# Minibinder variants against UPF0102 protein H2C83_08950

The target is UPF0102 protein H2C83_08950 from Thermoactinomycetaceae, possibly a single domain of it.

Target sequence: MSGDMRKRVGRQGEELAARYLQENGYQIIDQNWTTRQGELDIIALKGQQLVFVEVRTTQSGKFGYGLESVGYRKQEKLRQLALQYLRENPVYYGSFRFDVISVLWDRQGMRTEVQHIEGAF

Starting binder, the first reference: SLNEIPTPDEIDLMMLIDKVEAGRLDEEIRREIRELAKNPRIKRRAIAVYAFNFGESEDYIRRLLEEAMQ

Structure prediction before any mutation:
């Protein structure tokens, strides 16, 4: 997969994840929130729950159904980024949660599949 | 209450708690913790919100923080 194709798949994956969330009752409050320490892909609300969503794009046949977890160092980074987000963007919420959305593409781009793991970590 | 927006000081203490839980404790972090945690409302609130949001025991987080301040 070329560098340009990978960027296009990544952008489309994030757009699909955002659309999926909106269709499933999430209110998206921010996307691609970026700092020197890293980036939060999607920040959304579902009721009183603030949800930080990490979006992953996967080519068909490379993703096992047992789903790879987000590694501990990435989890630490995402937790710190989420707290930094809250410090800079006061939002009323009851609790918060970290989700993973995996967007699976086949090689031909003919088919996409979205897997949403709530409370992934 | 857990339904209130955390204050900046509460979030700062939560970030420090998270660093300590990840094994990152030095004298600067210890000093920052002592400064924030001497306000008992900030300390109690940060412990409660952190424990709830990250699925940890309040007792565990309180002990972690108290040990970090020694």
């Amino acid at each position: 997969m070329s560098g340009d194709m990978r960027k296009r798949v990544g952008r489309q994956g994030e757009e699909l994840a955002a659309r999926y969330l909106q269709e499933n009752g999430y209110q998206i409050i921010d996307q691609n929130w970026t700092t020197r320490q890293g980036e939060l892909d999607i920040i959304a609300l579902k009721g009183q729950q603030l949800v930080f969503v990490e979006v992953r794009t996967t080519q068909s046949g490379k993703f096992g159904y047992g789903l790879e977890s987000v590694g501990y160092r990435k989890q630490e980074k995402l937790r710190q980024l989420a707290l930094q987000y809250l410090r800079e963007n006061p939002v009323y919420y009851g609790s918060f949660r970290f989700d993973v959305i995996s967007v699976l593409w086949d090689r031909q781009g003919m088919r996409t599949e979205v897997q949403h793991i709530e409370g992934a970590f | 209450s857990l339904n209130e927006i955390p204050t900046p000081d509460e979030i700062d203490l939560m970030m420090l708690i998270d660093k300590v839980e990840a094994g990152r404790l030095d004298e600067e972090i210890r000093r920052e913790i002592r400064e924030l945690a001497k306000n008992p409302r900030i300390k109690r609130r940060a412990i409660a919100v952190y424990a709830f949001n990250f699925g940890e025991s309040e007792d565990y987080i309180r002990r972690l923080l108290e040990e970090a301040m020694q």

All structures and outcomes here are computed rather than measured, and real binding may differ.

## Variant 1

The binder's edits are P to A at position 8 and F to H at position 52. Predicted affinity rises. A8 keeps proline's contact with target R87. F52 rested against target S95, whereas H52 hydrogen-bonds to the backbone of target G94. That bond may explain the gain, though neither edit is tested alone. Both enter the reference.

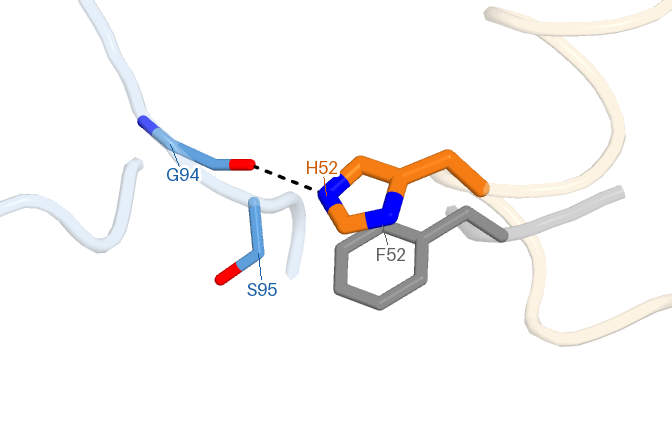
F to H at position 52 beside target G94 and S95, with the old side chain gray, the new one orange and target residues blue. Throughout, dashed lines are the polar contacts of just the one model drawn; the text counts only contacts that most of the models share.

## Variant 2

Changing I to V at position 11 and M to K at position 15 gives a large predicted loss. The binder can no longer be placed reliably. In the reference, these first-helix residues both cover target L83, so shortening one and charging the other could weaken a shared hydrophobic patch.

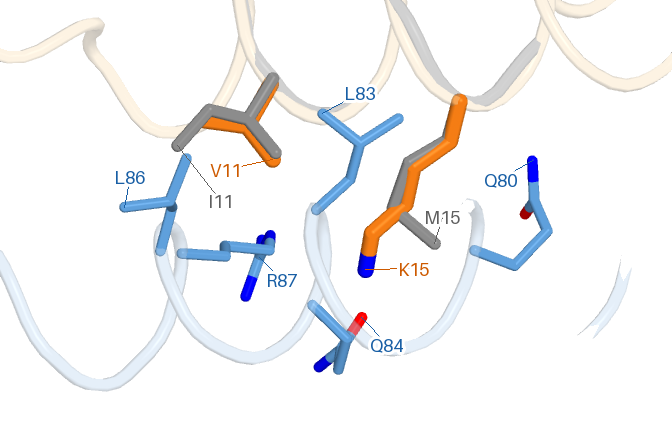
The edits at positions 11 and 15, overlaid on the reference pose near target Q80, L83, L86 and R87.

## Variant 3

A to M at position 8 and K to Q at position 19 are predicted to impair binding greatly. M8 still meets target R87, but Q19 only grazes target Q80, which the longer lysine lay against. This modest change hardly explains so large a loss.

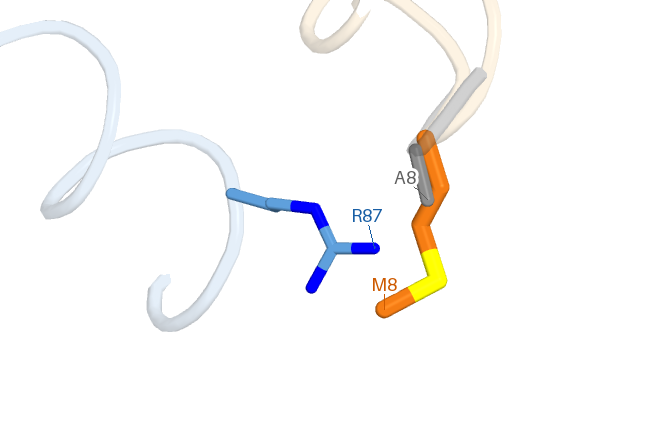
A to M at position 8 beside target R87.

## Variant 4

This variant combines E to R at position 4, M to K at position 15 and D to N at position 26. The modelled interaction gets much weaker, and its geometry is uncertain. The binder's loop residues E4 and D26 had no lasting target contacts. K15 recurs from variant 2, suggesting that charge is unwelcome beside target L83.

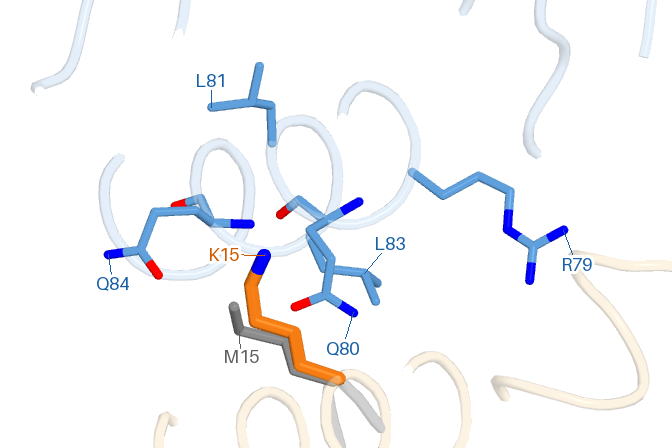
M to K at position 15, overlaid on the reference pose near target Q80, L83 and Q84.

## Variant 5

With D to E at position 12 and R to K at position 24, predicted affinity falls sharply. Both salt bridges survive, to target R87 and E76 respectively. However, E12 lacks aspartate's close packing with R87, and binder A8 loses that contact too. Side-chain fit appears to matter alongside charge.

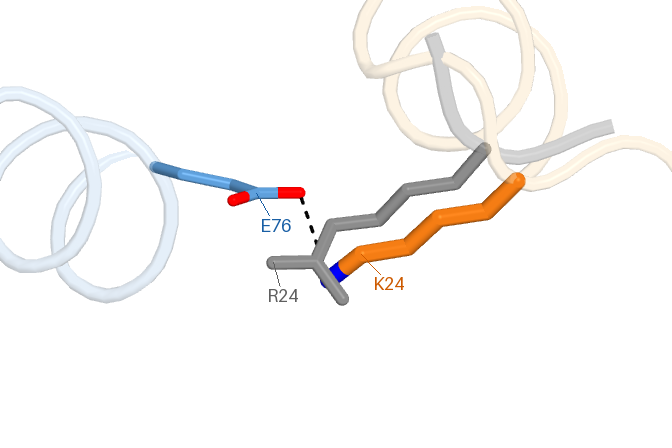
R to K at position 24 beside target E76.

## Variant 6

E to R at position 4, I to P at position 5 and I to V at position 11 yield a predicted gain. R4 brushes target Y92, while P5 preserves contacts with target P90, V91 and Y92 and may stiffen the binder's loop. V11 gives up target L86 but retains L83 and R87, and binder M15 now reaches target Q84.

All three edits join the reference. Since R4 and V11 are tolerated here, K15 becomes the likelier cause of the losses in variants 2 and 4.

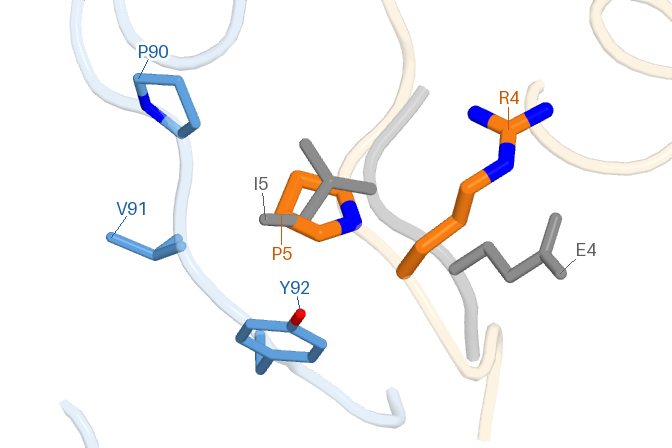
E to R at position 4 and I to P at position 5 beside target P90, V91 and Y92.

## Variant 7

S to A at position 1, P to Y at position 5 and P to K at position 6 are computed to be highly unfavorable. No dependable binding arrangement emerges. Removing both prolines may loosen the binder loop that lies along target residues 90 to 93.

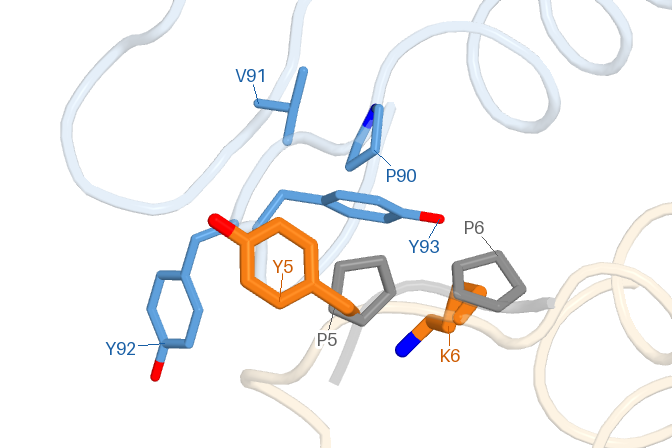
P to Y at position 5 and P to K at position 6 near target P90, V91, Y92 and Y93.

## Variant 8

The edits are R to W at position 4, D to Y at position 12 and F to W at position 54. The predicted loss is large. W4 settles against target Y92 and binder A8 gains a backbone hydrogen bond to target R87, but neutral Y12 cannot keep the R87 salt bridge. The bulkier W54, in the third helix, loses target L83. Binder M15 and A22 also lose packing with target Q80 and E76, suggesting a shifted first helix.

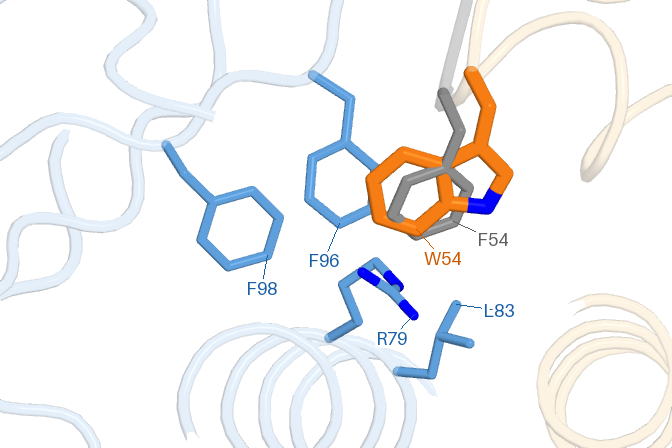
F to W at position 54 among target R79, L83, F96 and F98.

## Variant 9

Predicted affinity drops steeply with R to L at position 24 and N to K at position 53. The binder's placement is unresolved. Leucine cannot reproduce the salt bridge to target E76. Binder N53 hydrogen-bonded to target Y93 and touched F96, an aromatic setting that may suit a long, charged lysine poorly.

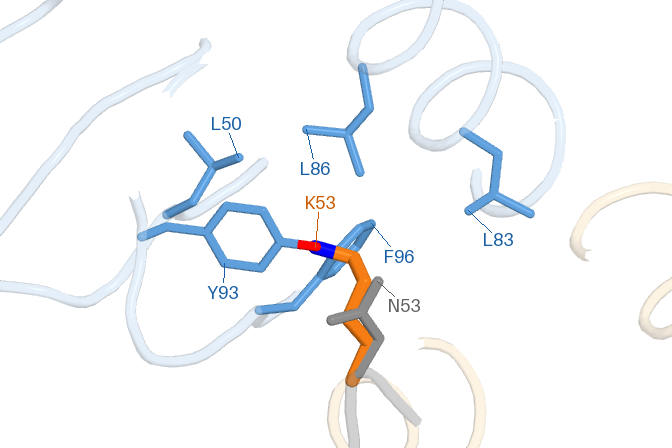
N to K at position 53, overlaid on the reference pose near target L83, Y93 and F96.

## Variant 10

A to F at position 8, N to Q at position 53 and F to Y at position 54 make the modelled interaction far weaker. The complex is too uncertain to assign contacts. All three side chains grow, so crowding is plausible, and tyrosine may push a hydroxyl toward hydrophobic target L83, F96 and F98.

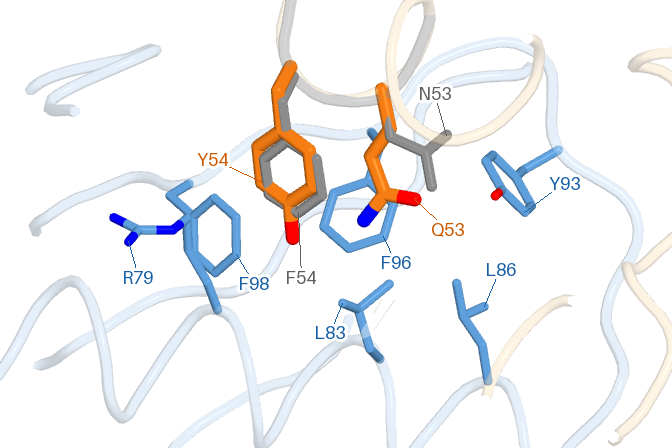
The edits at positions 53 and 54, overlaid on the reference pose near target L83, Y93, F96 and F98.

## Variant 11

Here the edits are P to V at position 5, M to F at position 15 and D to N at position 18. They are predicted to impair binding severely, leaving no trustworthy pose. N18 lacks the charge that paired with target R79, and a rigid ring may fit between target Q80, L83 and Q84 less readily than flexible methionine.

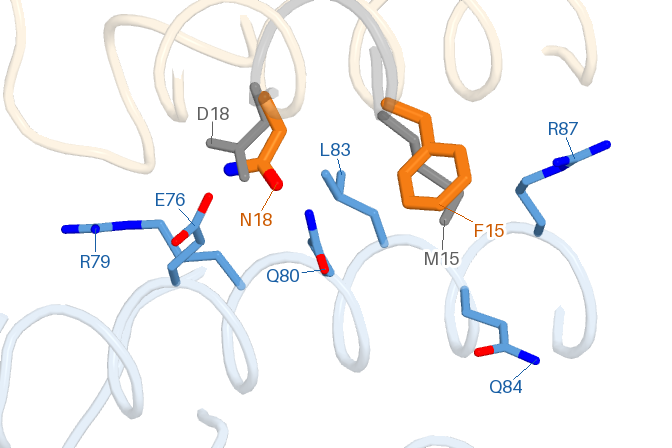
M to F at position 15 and D to N at position 18 near target R79, Q80, L83 and Q84.

## Variant 12

D to N at position 12, D to K at position 18 and R to A at position 24 bring a major predicted loss. The binder finds no well-defined position. The edits remove the charges pairing with target R87, R79 and E76, and K18 would probably repel R79.

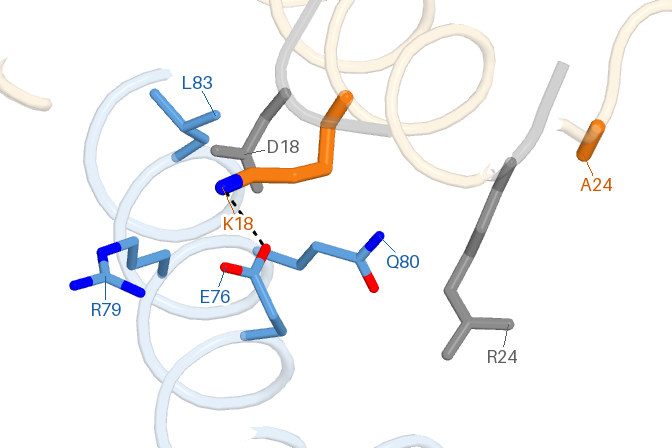
D to K at position 18 and R to A at position 24 near target E76, R79 and Q80.

## Variant 13

With N to Y at position 3, A to V at position 8 and M to I at position 14, predicted affinity falls substantially. Y3 lies against target Y93 and G94, where asparagine only skimmed Y92. V8 and I14 retain target R87 and L83, while binder M15 loses target Q84. These contacts leave the size of the loss unexplained, though β-branched residues may destabilize the first helix.

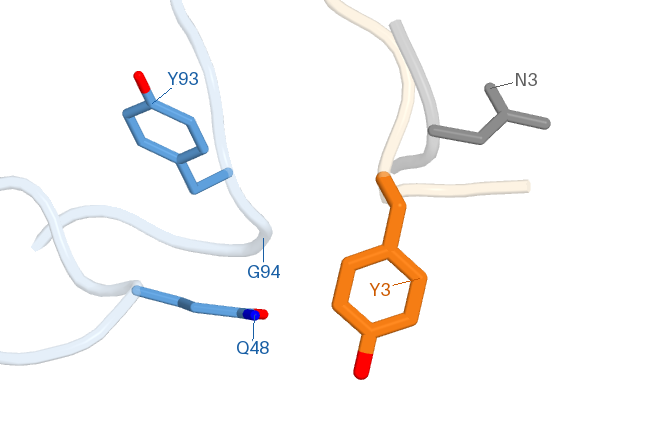
N to Y at position 3 near target Y93 and G94.

## Variant 14

L to I at position 2, P to I at position 6 and V to P at position 11 are computed to be strongly unfavorable. The binding mode is uncertain. Binder L2 and P6 had only marginal contact with target Y93. Proline, lacking a backbone NH, could distort the first helix where it meets target L83 and R87.

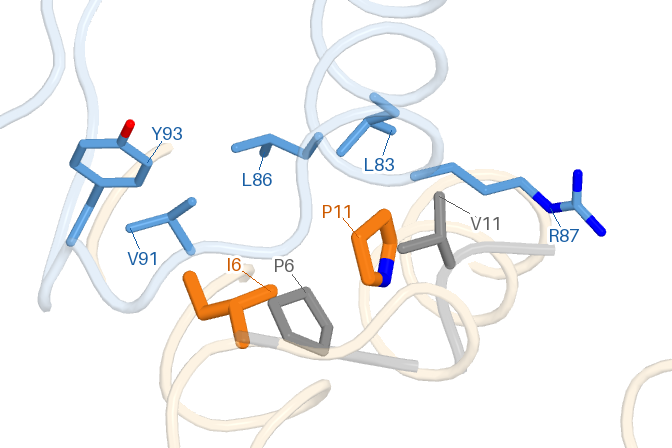
P to I at position 6 and V to P at position 11 near target L83, R87 and Y93.

## Variant 15

The modelled interaction weakens greatly with D to K at position 12 and N to R at position 53. No reliable complex is obtained. K12 would face target R87 with a like charge, and arginine may be too large for asparagine's place beside target Y93 and F96.

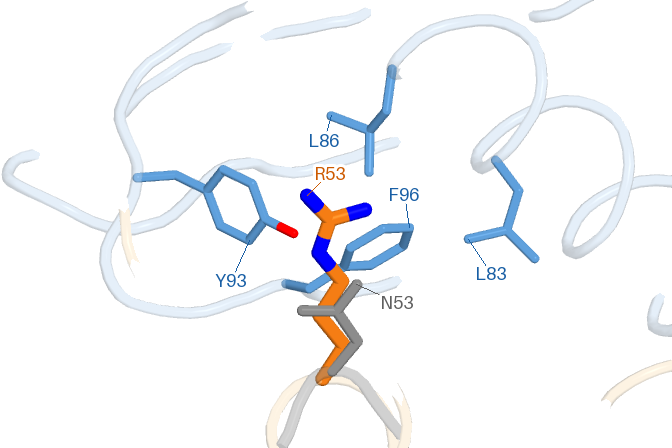
N to R at position 53, overlaid on the reference pose near target L83, Y93 and F96.

## Variant 16

A to F at position 22 and F to M at position 54 leave predicted affinity about level. F22 extends alanine's contact with target E76 to Y72, Q75 and R79, adding a backbone hydrogen bond to Y72. M54 loses target F98, while binder M14 and M15 lose target L83 and Q84 respectively. These changes may cancel, and the reference stays.

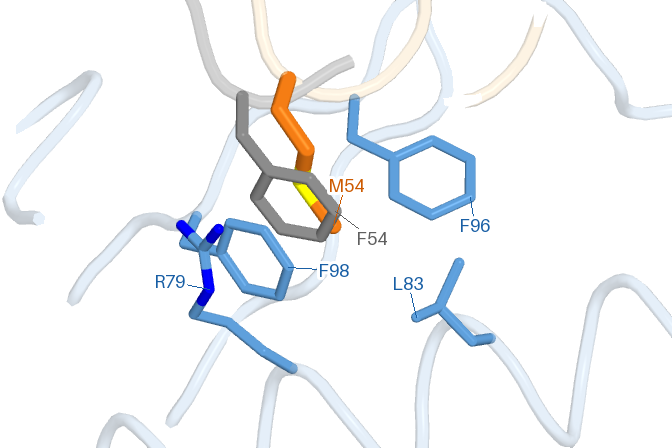
F to M at position 54 among target R79, L83, F96 and F98.

## Variant 17

S to N at position 1 and K to W at position 19 produce a large predicted loss. Position 1 stays free of lasting contacts. W19 still meets target Q80, but binder A22 loses target E76, perhaps because the bulky ring displaces that end of the helix.

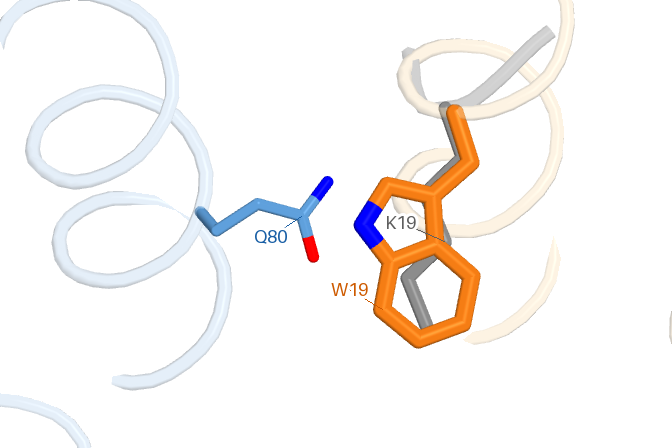
K to W at position 19 beside target Q80.

## What the predictions favor

The best design is variant 6, carrying R4, P5, A8, V11 and H52. It has a confidently modelled interface and a large predicted gain over the start.

Final binder: SLNRPPTADEVDLMMLIDKVEAGRLDEEIRREIRELAKNPRIKRRAIAVYAHNFGESEDYIRRLLEEAMQ

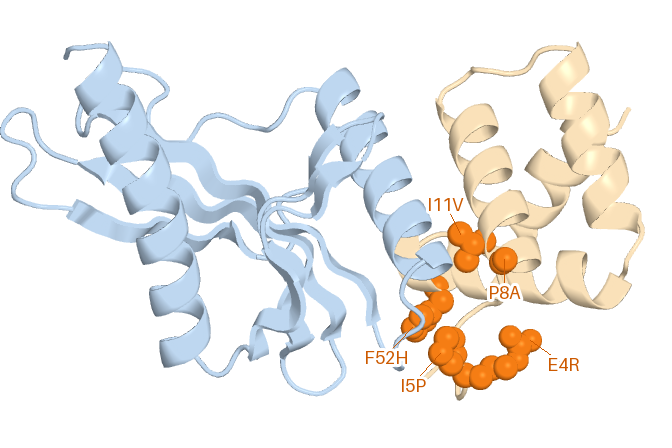
The final complex, with the target pale blue, the binder pale orange and side chains that differ from the start as orange spheres.

Because edits always came in groups, individual preferences are inferences. The predictions favor a hydrophobic center, with binder V11, M14, M15 and F54 around target L83, and F54 also reaching target F96 and F98. Salt bridges flank it: binder D12 to target R87, D18 to R79 and R24 to E76. Binder K19 lies along target Q80.

Against the target's 90 to 94 loop, the predictions favor binder P5 for packing, with H52 and a compact N53 for hydrogen bonds. Position 8 appears best kept small, while position 22 may accept an aromatic ring.

They argue against lysine at binder position 15, removing or reversing the salt-bridge charges, enlarging positions 53 and 54, and placing proline at position 11 within the first helix.